Client: A glutamine on one of this target's helices draws hydrogen bonds from neighbouring loops of my starting antibody Fv. The target is an LXG domain-containing protein from Paenibacillus, possibly just one domain of it.

Target: MFGLSRANNDVKSLEAAQELLSALETLKGRLNTAFKDRVIDTGYYQSVRADTHSIEQTLRTFALHHERSYNRSVGFVERMQQQQPKGMLSK

Starting heavy (HC) and light (LC) variable domains: VH: EVQLQQSGAELARPGASVKLSCKASGYVFMLYPMQWVKQRPGQGLEWIGAINPVKDKTRYIQNFKGKATLTADKSSSTAYMQLSSLASEDSAVYYCARSGFPNHDSALEYWGQGTSVTVSS VL: DIVMTQSPASLSMAIGEKVTIRCITSTDVNDYLNWYQQKPGEPPKLLISEAYARGPGVPSRFSSSGYGTDFVFTIENMLSEDVADYYCLQVYSKLSTFGGGTKLEIK

Co-folded model of the target and the binder:
Amino acid sequence: MFGLSRANNDVKSLEAAQELLSALETLKGRLNTAFKDRVIDTGYYQSVRADTHSIEQTLRTFALHHERSYNRSVGFVERMQQQQPKGMLSK
Amino acid sequence: EVQLQQSGAELARPGASVKLSCKASGYVFMLYPMQWVKQRPGQGLEWIGAINPVKDKTRYIQNFKGKATLTADKSSSTAYMQLSSLASEDSAVYYCARSGFPNHDSALEYWGQGTSVTVSS
Amino acid sequence: DIVMTQSPASLSMAIGEKVTIRCITSTDVNDYLNWYQQKPGEPPKLLISEAYARGPGVPSRFSSSGYGTDFVFTIENMLSEDVADYYCLQVYSKLSTFGGGTKLEIK
Repeated sequence: MFGLSRANNDVKSLEAAQELLSALETLKGRLNTAFKDRVIDTGYYQSVRADTHSIEQTLRTFALHHERSYNRSVGFVERMQQQQPKGMLSK
Repeated sequence: EVQLQQSGAELARPGASVKLSCKASGYVFMLYPMQWVKQRPGQGLEWIGAINPVKDKTRYIQNFKGKATLTADKSSSTAYMQLSSLASEDSAVYYCARSGFPNHDSALEYWGQGTSVTVSS
Repeated sequence: DIVMTQSPASLSMAIGEKVTIRCITSTDVNDYLNWYQQKPGEPPKLLISEAYARGPGVPSRFSSSGYGTDFVFTIENMLSEDVADYYCLQVYSKLSTFGGGTKLEIK
């Protein structure tokens, strides 16, 4: 089933994106603690925060792509299933 | 912009079930857990549980195990809560709320408008 | 479940006065404690997360402090629009819990 295989891949990609974004929030938390405890200086802190923000935006764009792909794949399968069982044709 | 649109008010008899919906828009639905909160008239807020829609994982505070069932429809970006065996103490406003972070029960940053459930004989 | 003790349960303050609300947790929640405002007929609104972020449009007169088990929420220079119920929420554990709430009124 071509549409279902794509939808399954989209779910796996979305799960990975969710886990990576969650790990990124953990990293931000540890970075904040290190800065608050004066283990790292302002320059290093700000540099790493900027990098994590950039990575976050990329992951969110990746996730949006796969959600849209999932919705297209599910819509395709639904249309095929409606056609197979003689579907209820609207006028 | 992030929006959570909840279904309309419910009037039910004791012993019945109701299913509340929460339609999400303006963000990637599967990235964020959806949480549910109860508030009885004149009372405080009670956290019910959460669902992670991409993993189909649910968590419930003990008082709501067996009472609430959380589900999600990924393709329609809609979360649901079914309340079973309704009793007078289930009469409340129920809110859906989205976590501030993916895969994390962080601050409840975005809230639905609430759904009123009234259980009467 | 982490038990949240929020005090006082109700508070009457004059305009311009400093409002102080406390939230004490039964176990260490680090800085994972949030504050919400709720006005009648409305859903709660996030005011402060312990990541020190005020939500968009949240005035600087709202602040919080604390770590571990003892947290304080403050309103400097109370205004009539601050009349509401206030709640703390811990998000440290997988099972979040609210404080009992504080009803804030004008004296």

Consultant: That is target Q18, with each chain numbered sequentially. The structures and effects I describe come from computer prediction, and real binding may differ.

Client: Take HC L31Y. This CDR-H1 leucine rests against target A17, Q18, L21 and A63, and its backbone hydrogen-bonds to Q18.

Consultant: It is predicted to be damaging, and the start remains the running best. No reliable pose emerges. A tyrosine may be too bulky for this spot between helices.

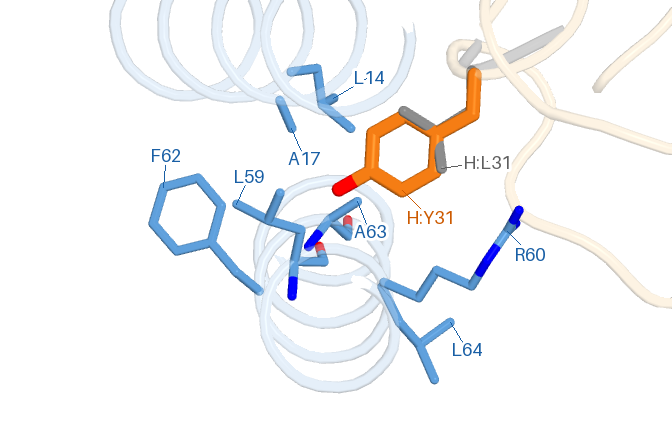
HC L31Y laid onto the earlier pose near target L14, A17 and A63, with the old side chain gray, the new orange and target residues blue. Only one of the repeated predictions is pictured each time, with dashes for its possible hydrogen bonds; the text counts only contacts that most of the models share.

Client: What about LC S96F, in CDR-L3? The serine has no steady contact with the target.

Consultant: Predicted binding is reduced, so we keep serine. The model cannot place this candidate confidently, and the contacts don't explain why.

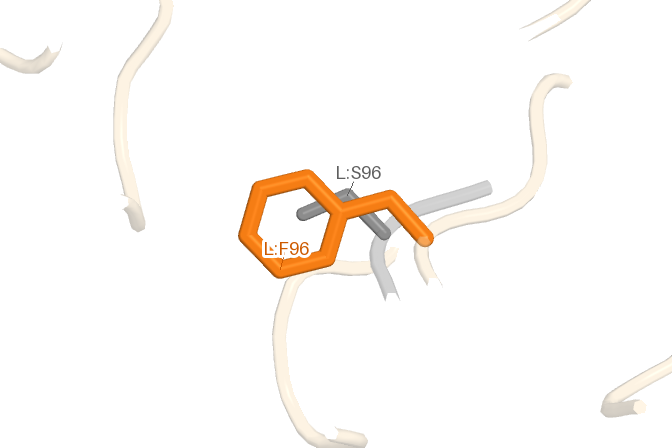
LC S96F, with no target residue close enough to draw.

Client: And HC N52P, F101H and N103M together? N52 hydrogen-bonds to target Q18, while F101 lies against target E25 and N103 against S22.

Consultant: This candidate is less likely to bind, by the model, and is dropped. Its pose is uncertain. Proline cannot offer asparagine's hydrogen bond, but any of the mutations could be responsible.

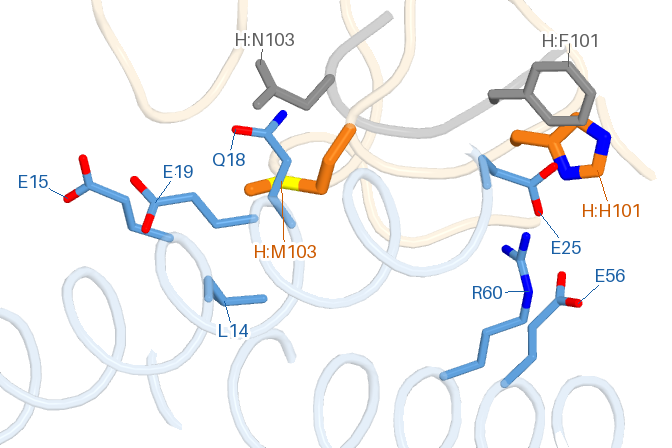
HC N103M and F101H laid onto the earlier pose, with target Q18, E25 and R60.

Client: HC V54L changes a CDR-H2 valine that touches target L14 and E15.

Consultant: The predicted effect is positive, making this the running best. Leucine keeps those partners, and its extra reach may fit them better. HC M30 gains contact with target E67, although HC L31 leaves A17 and L21, and HC N52 loses its bond to Q18.

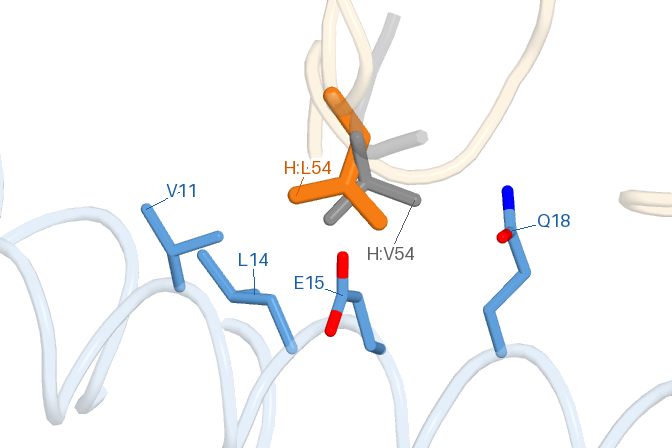
HC V54L beside target V11, L14, E15 and Q18.

Client: Now HC P33W, F101G and P102V with LC Y52E. P33 has no stable contact, F101 meets target E25, P102 meets L21, and LC Y52 grazes K36.

Consultant: Predicted binding is greatly improved, and all these mutations enter the running best. HC V102 nestles against target Q18, L21 and S22. Its backbone hydrogen-bonds to E25, plausibly using the amide hydrogen that proline lacks. HC N103 also bonds to E25, HC L54 reaches Q18, and LC E52 forms a salt bridge with K36. HC G101 only brushes E25, and W33 makes no steady contact. The credit cannot be divided.

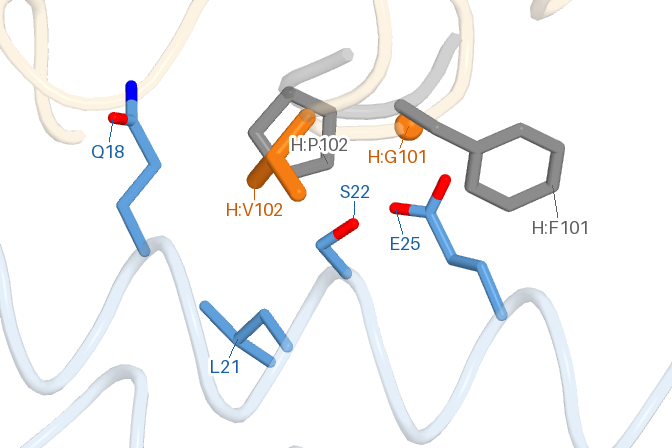
HC P102V and F101G with target Q18, L21, S22 and E25.

Client: How about HC N52V and D105N with LC A53M? N52 now only skims target Q18, and the others have no lasting contact.

Consultant: The set is predicted to be advantageous and becomes the running best. LC M53 lies along target N32 and K36, while HC V52 and N105 stay largely uninvolved. HC L31 trades target A63 for L14, framework HC K74 gains a backbone hydrogen bond with N71, and HC N103 settles against E25. Methionine's flexible chain may suit the hydrocarbon stem of K36, though its contribution isn't isolated.

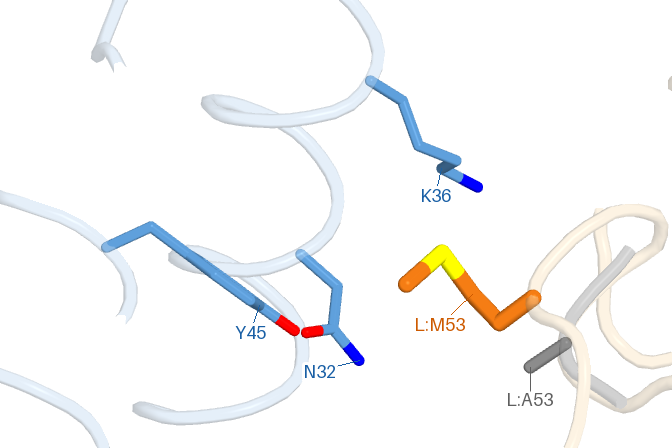
LC A53M near target N32, K36 and Y45.

Client: What does HC L54F do? The leucine covers target L14, E15 and Q18.

Consultant: It is predicted to weaken binding, so leucine stays. The ring touches the same residues and HC L31 regains target A63, but HC N103 loses its packing against S22 and E25 and its side-chain bond to E25. The extra bulk may nudge the antibody enough to loosen CDR-H3.

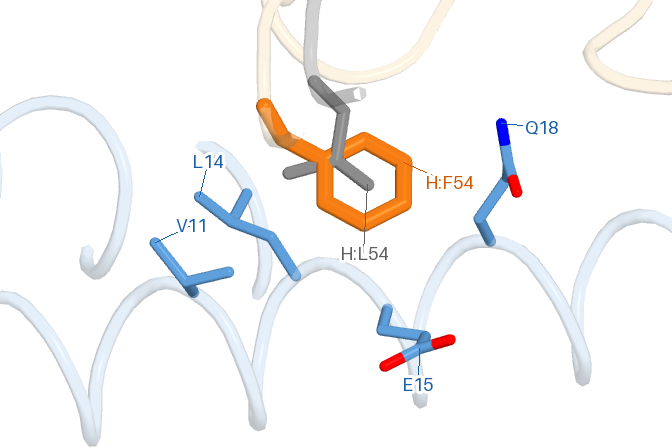
HC L54F beside target V11, L14, E15 and Q18.

Client: Consider HC H104P with LC K94D and S96F. None of the old residues holds on to the target.

Consultant: Predicted binding is essentially unchanged, and the running best stands. The new residues make no steady contact either, though target E25 loses packing from HC N103 and a hydrogen bond from HC S106. LC S96F's earlier penalty doesn't show in this combination.

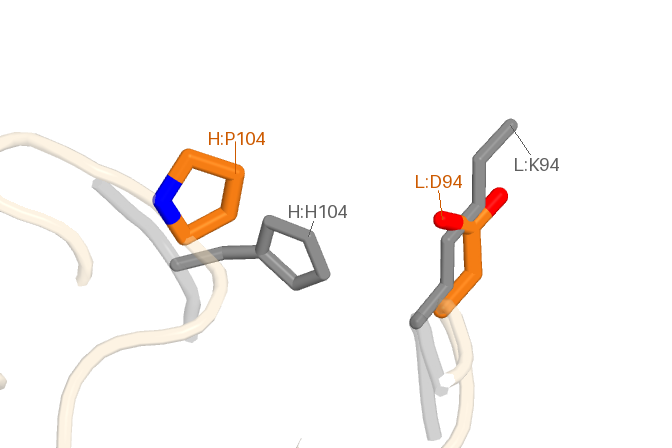
HC H104P and LC K94D, with no target residue in drawing range.

Client: And LC K94D and S96F with HC E109A, another position without steady contact?

Consultant: They are predicted to be tolerated, without displacing the running best. All stay clear of the target, which probably explains the lack of effect.

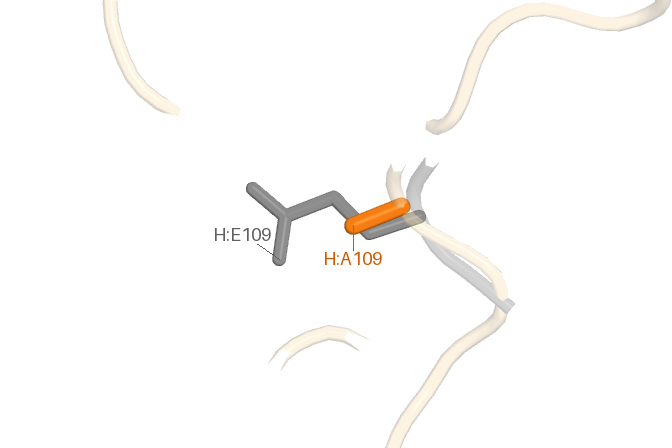
HC E109A, with no target residue near enough to show.

Client: Try HC W33P, G101F and N103Y with LC M53F. W33 has no steady partner and G101 brushes target E25. N103 hydrogen-bonds to S22 and E25, and M53 touches N32 and K36.

Consultant: The predicted effect is strongly negative, and the candidate is discarded. The pose changes: HC F101 meets target L21, E56 and R60, HC Y103 merely grazes Q18, and LC F53 moves to H53. HC P33 remains out of contact. Losing asparagine's compact bonding network is one plausible cause.

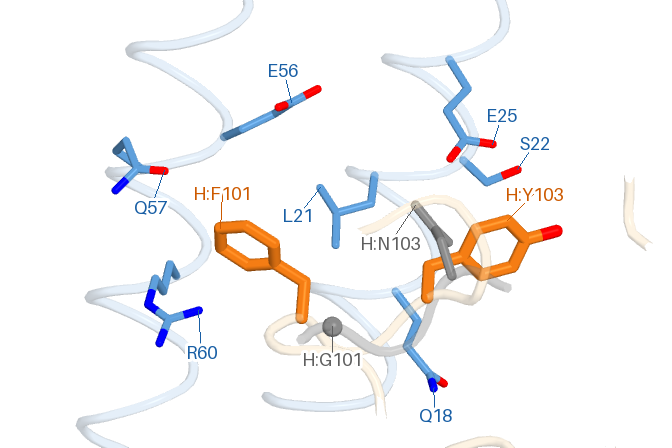
HC N103Y and G101F, with the old binder laid onto the new pose near target Q18, E25 and R60.

Client: What of HC Y27R, L31F and G101A? Y27 skims target E67, L31 touches L14 and bonds to Q18 through its backbone, and G101 brushes E25.

Consultant: This one is much less likely to bind, by the model, so we leave it. In a different pose, HC R27 touches target V74 and forms a salt bridge with E78. HC F31 contacts V11, L14 and Y70 and keeps the Q18 bond, while HC A101 just reaches R60. As with tyrosine, a ring at HC 31 may fit poorly, but the other mutations could matter too.

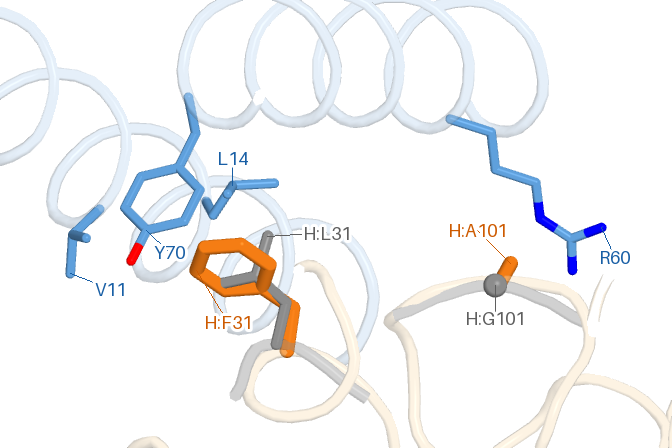
HC L31F and G101A, with the old binder laid onto the new pose near target V11, L14, R60 and Y70.

Client: Take HC V28I, F29S and L54M with LC E52Q. V28 sits against target A63, L64 and E67, and F29's backbone bonds to E67. L54 covers L14, E15 and Q18, and E52 pairs with K36.

Consultant: Predicted binding is sharply reduced, and none is kept. HC I28 and M54 retain their partners, and HC S29 adds a hydrogen bond to target E67. However, neutral LC Q52 touches K36 without a salt bridge, and the bonds from HC K74 to N71 and from the HC N103 side chain to E25 disappear. The lost charge pair is a suspect, though not tested alone.

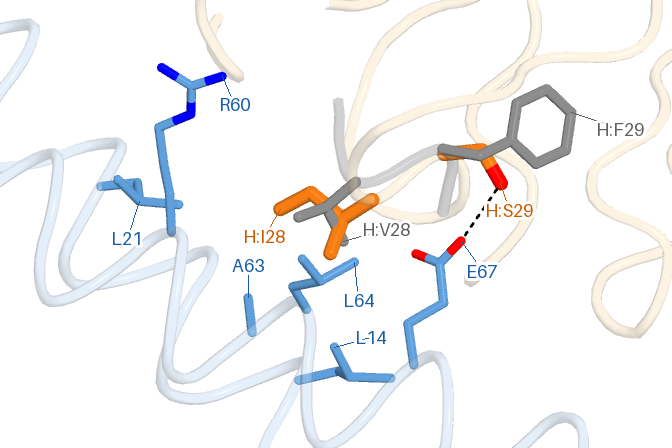
HC V28I and F29S near target A63, L64 and E67.

Client: And LC V29I, in CDR-L1, where valine makes no stable target contact?

Consultant: The predicted effect is neutral, so valine stays. Isoleucine is a similar side chain and doesn't engage the target either.

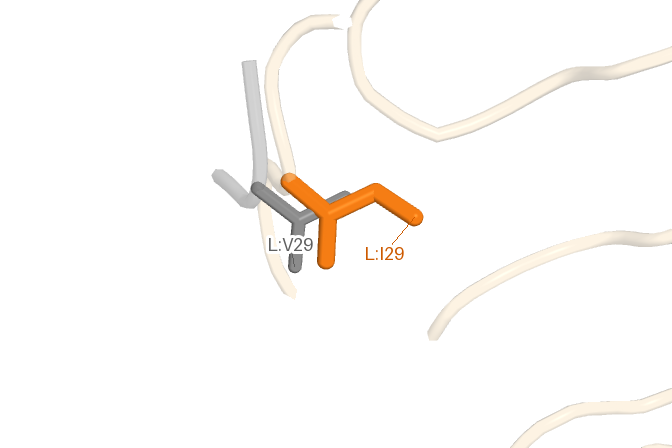
LC V29I, with no target residue close enough to draw.

Client: How do HC V28Y and N103R fare with LC M53S? V28 touches target A63, L64 and E67, N103 bonds to S22 and E25, and M53 touches N32 and K36.

Consultant: They are predicted to be very damaging and are not carried forward. No dependable pose is found. Arginine might seem a match for target E25, but it is much longer than asparagine. Disturbing several contact patches at once may be too much.

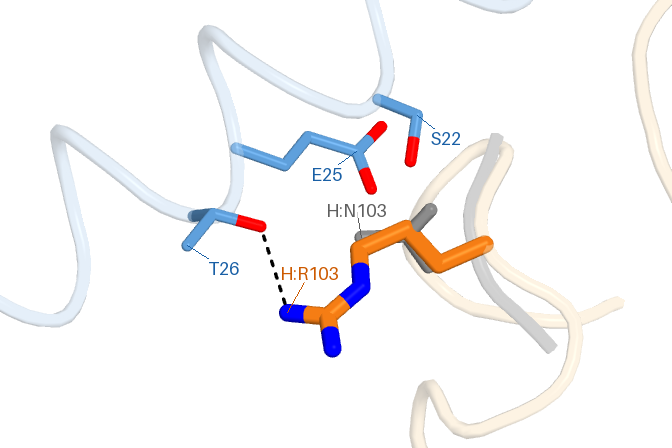
HC N103R near target S22, E25 and T26.

Client: LC G55E replaces a CDR-L2 glycine with no steady target contact.

Consultant: Predicted binding is about the same, and we keep glycine. The glutamate finds no target partner, so its charge presumably adds little.

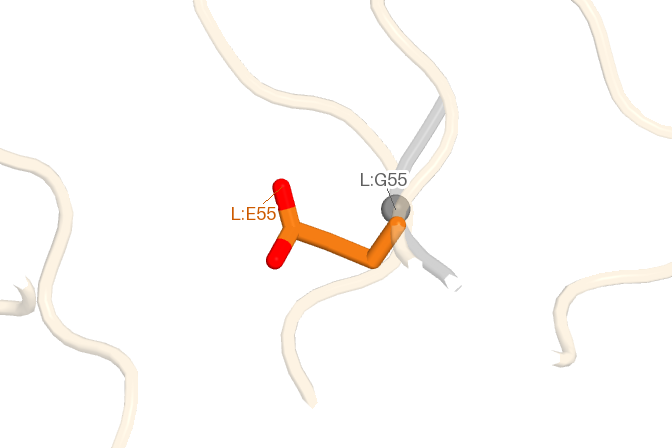
LC G55E, with no target residue in drawing range.

Client: What about HC G101K, where glycine only brushes target E25?

Consultant: It is predicted to weaken binding, leaving the running best in place. Lysine does form a salt bridge with target E25, but the backbones of HC V102 and N103 lose their bonds to it, and HC K74 loses its bond to N71. Glycine may permit a loop shape worth more than the charge pair.

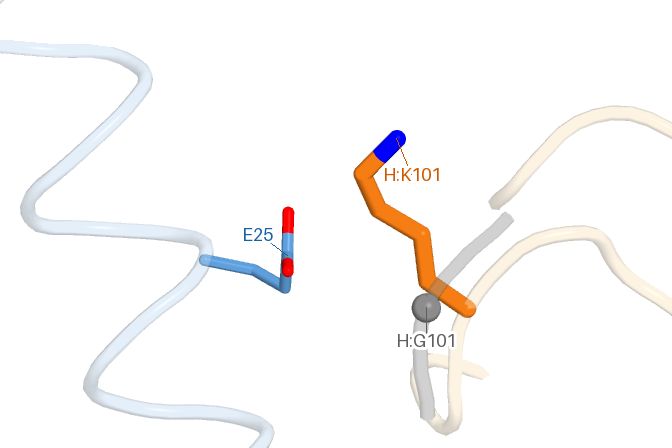
HC G101K beside target E25.

Client: And LC R54L? That CDR-L2 arginine has no lasting target contact.

Consultant: It is predicted to be tolerated, with no clear gain, so arginine stays. Leucine also remains off the target, suggesting this side chain matters little to the interface.

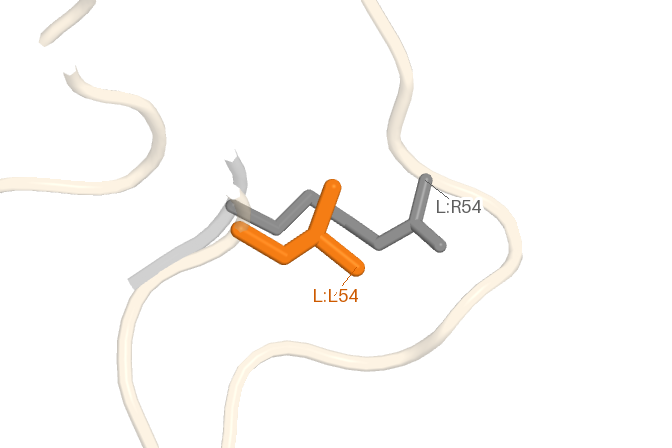
LC R54L, with no target residue near enough to show.

Client: Which design is best overall?

Consultant: The one carrying HC P33W, N52V, V54L, F101G, P102V and D105N with LC Y52E and A53M. Its predicted binding is greatly improved over the start, and the modelled interface is confident.

Its sequences: VH: EVQLQQSGAELARPGASVKLSCKASGYVFMLYWMQWVKQRPGQGLEWIGAIVPLKDKTRYIQNFKGKATLTADKSSSTAYMQLSSLASEDSAVYYCARSGGVNHNSALEYWGQGTSVTVSS VL: DIVMTQSPASLSMAIGEKVTIRCITSTDVNDYLNWYQQKPGEPPKLLISEAEMRGPGVPSRFSSSGYGTDFVFTIENMLSEDVADYYCLQVYSKLSTFGGGTKLEIK

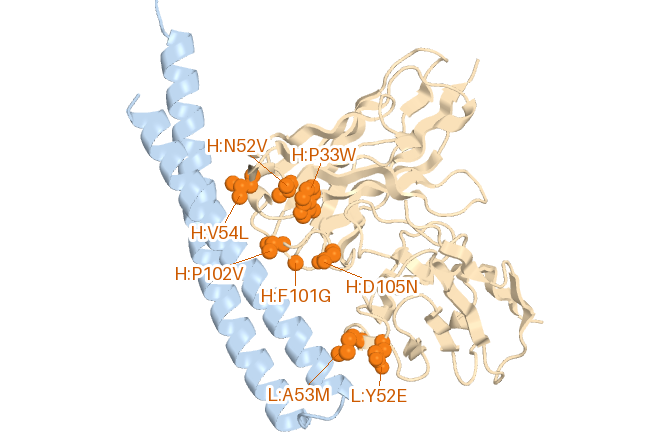
The final complex, with the target pale blue, the binder pale orange and side chains that differ from the start as orange spheres.

Client: So what does this target want from a binder?

Consultant: The predictions favor moderately sized hydrophobic side chains against its helices: HC V28 at target A63 and L64, HC M30 at L14 and Y70, and leucines at HC 31 and 54 around L14 and Q18. Backbone hydrogen bonds from CDR-H1 hold target Q18 and E67, and HC K74 reaches Y70 and N71.

At target E25, they favor a close network of hydrogen bonds from the HC V102 backbone, N103 and S106, with glycine at HC 101. Around target N32 and K36, they favor the acidic LC D31, E50 and E52 alongside the flexible M53. Several of these preferences rest on grouped mutations.

They argue against aromatic rings at HC 31 or 54 and lysine at HC 101, and, less certainly, against replacing HC N103 or neutralizing LC E52. Above all, avoid buying a new contact at the cost of the hydrogen bonds around target E25.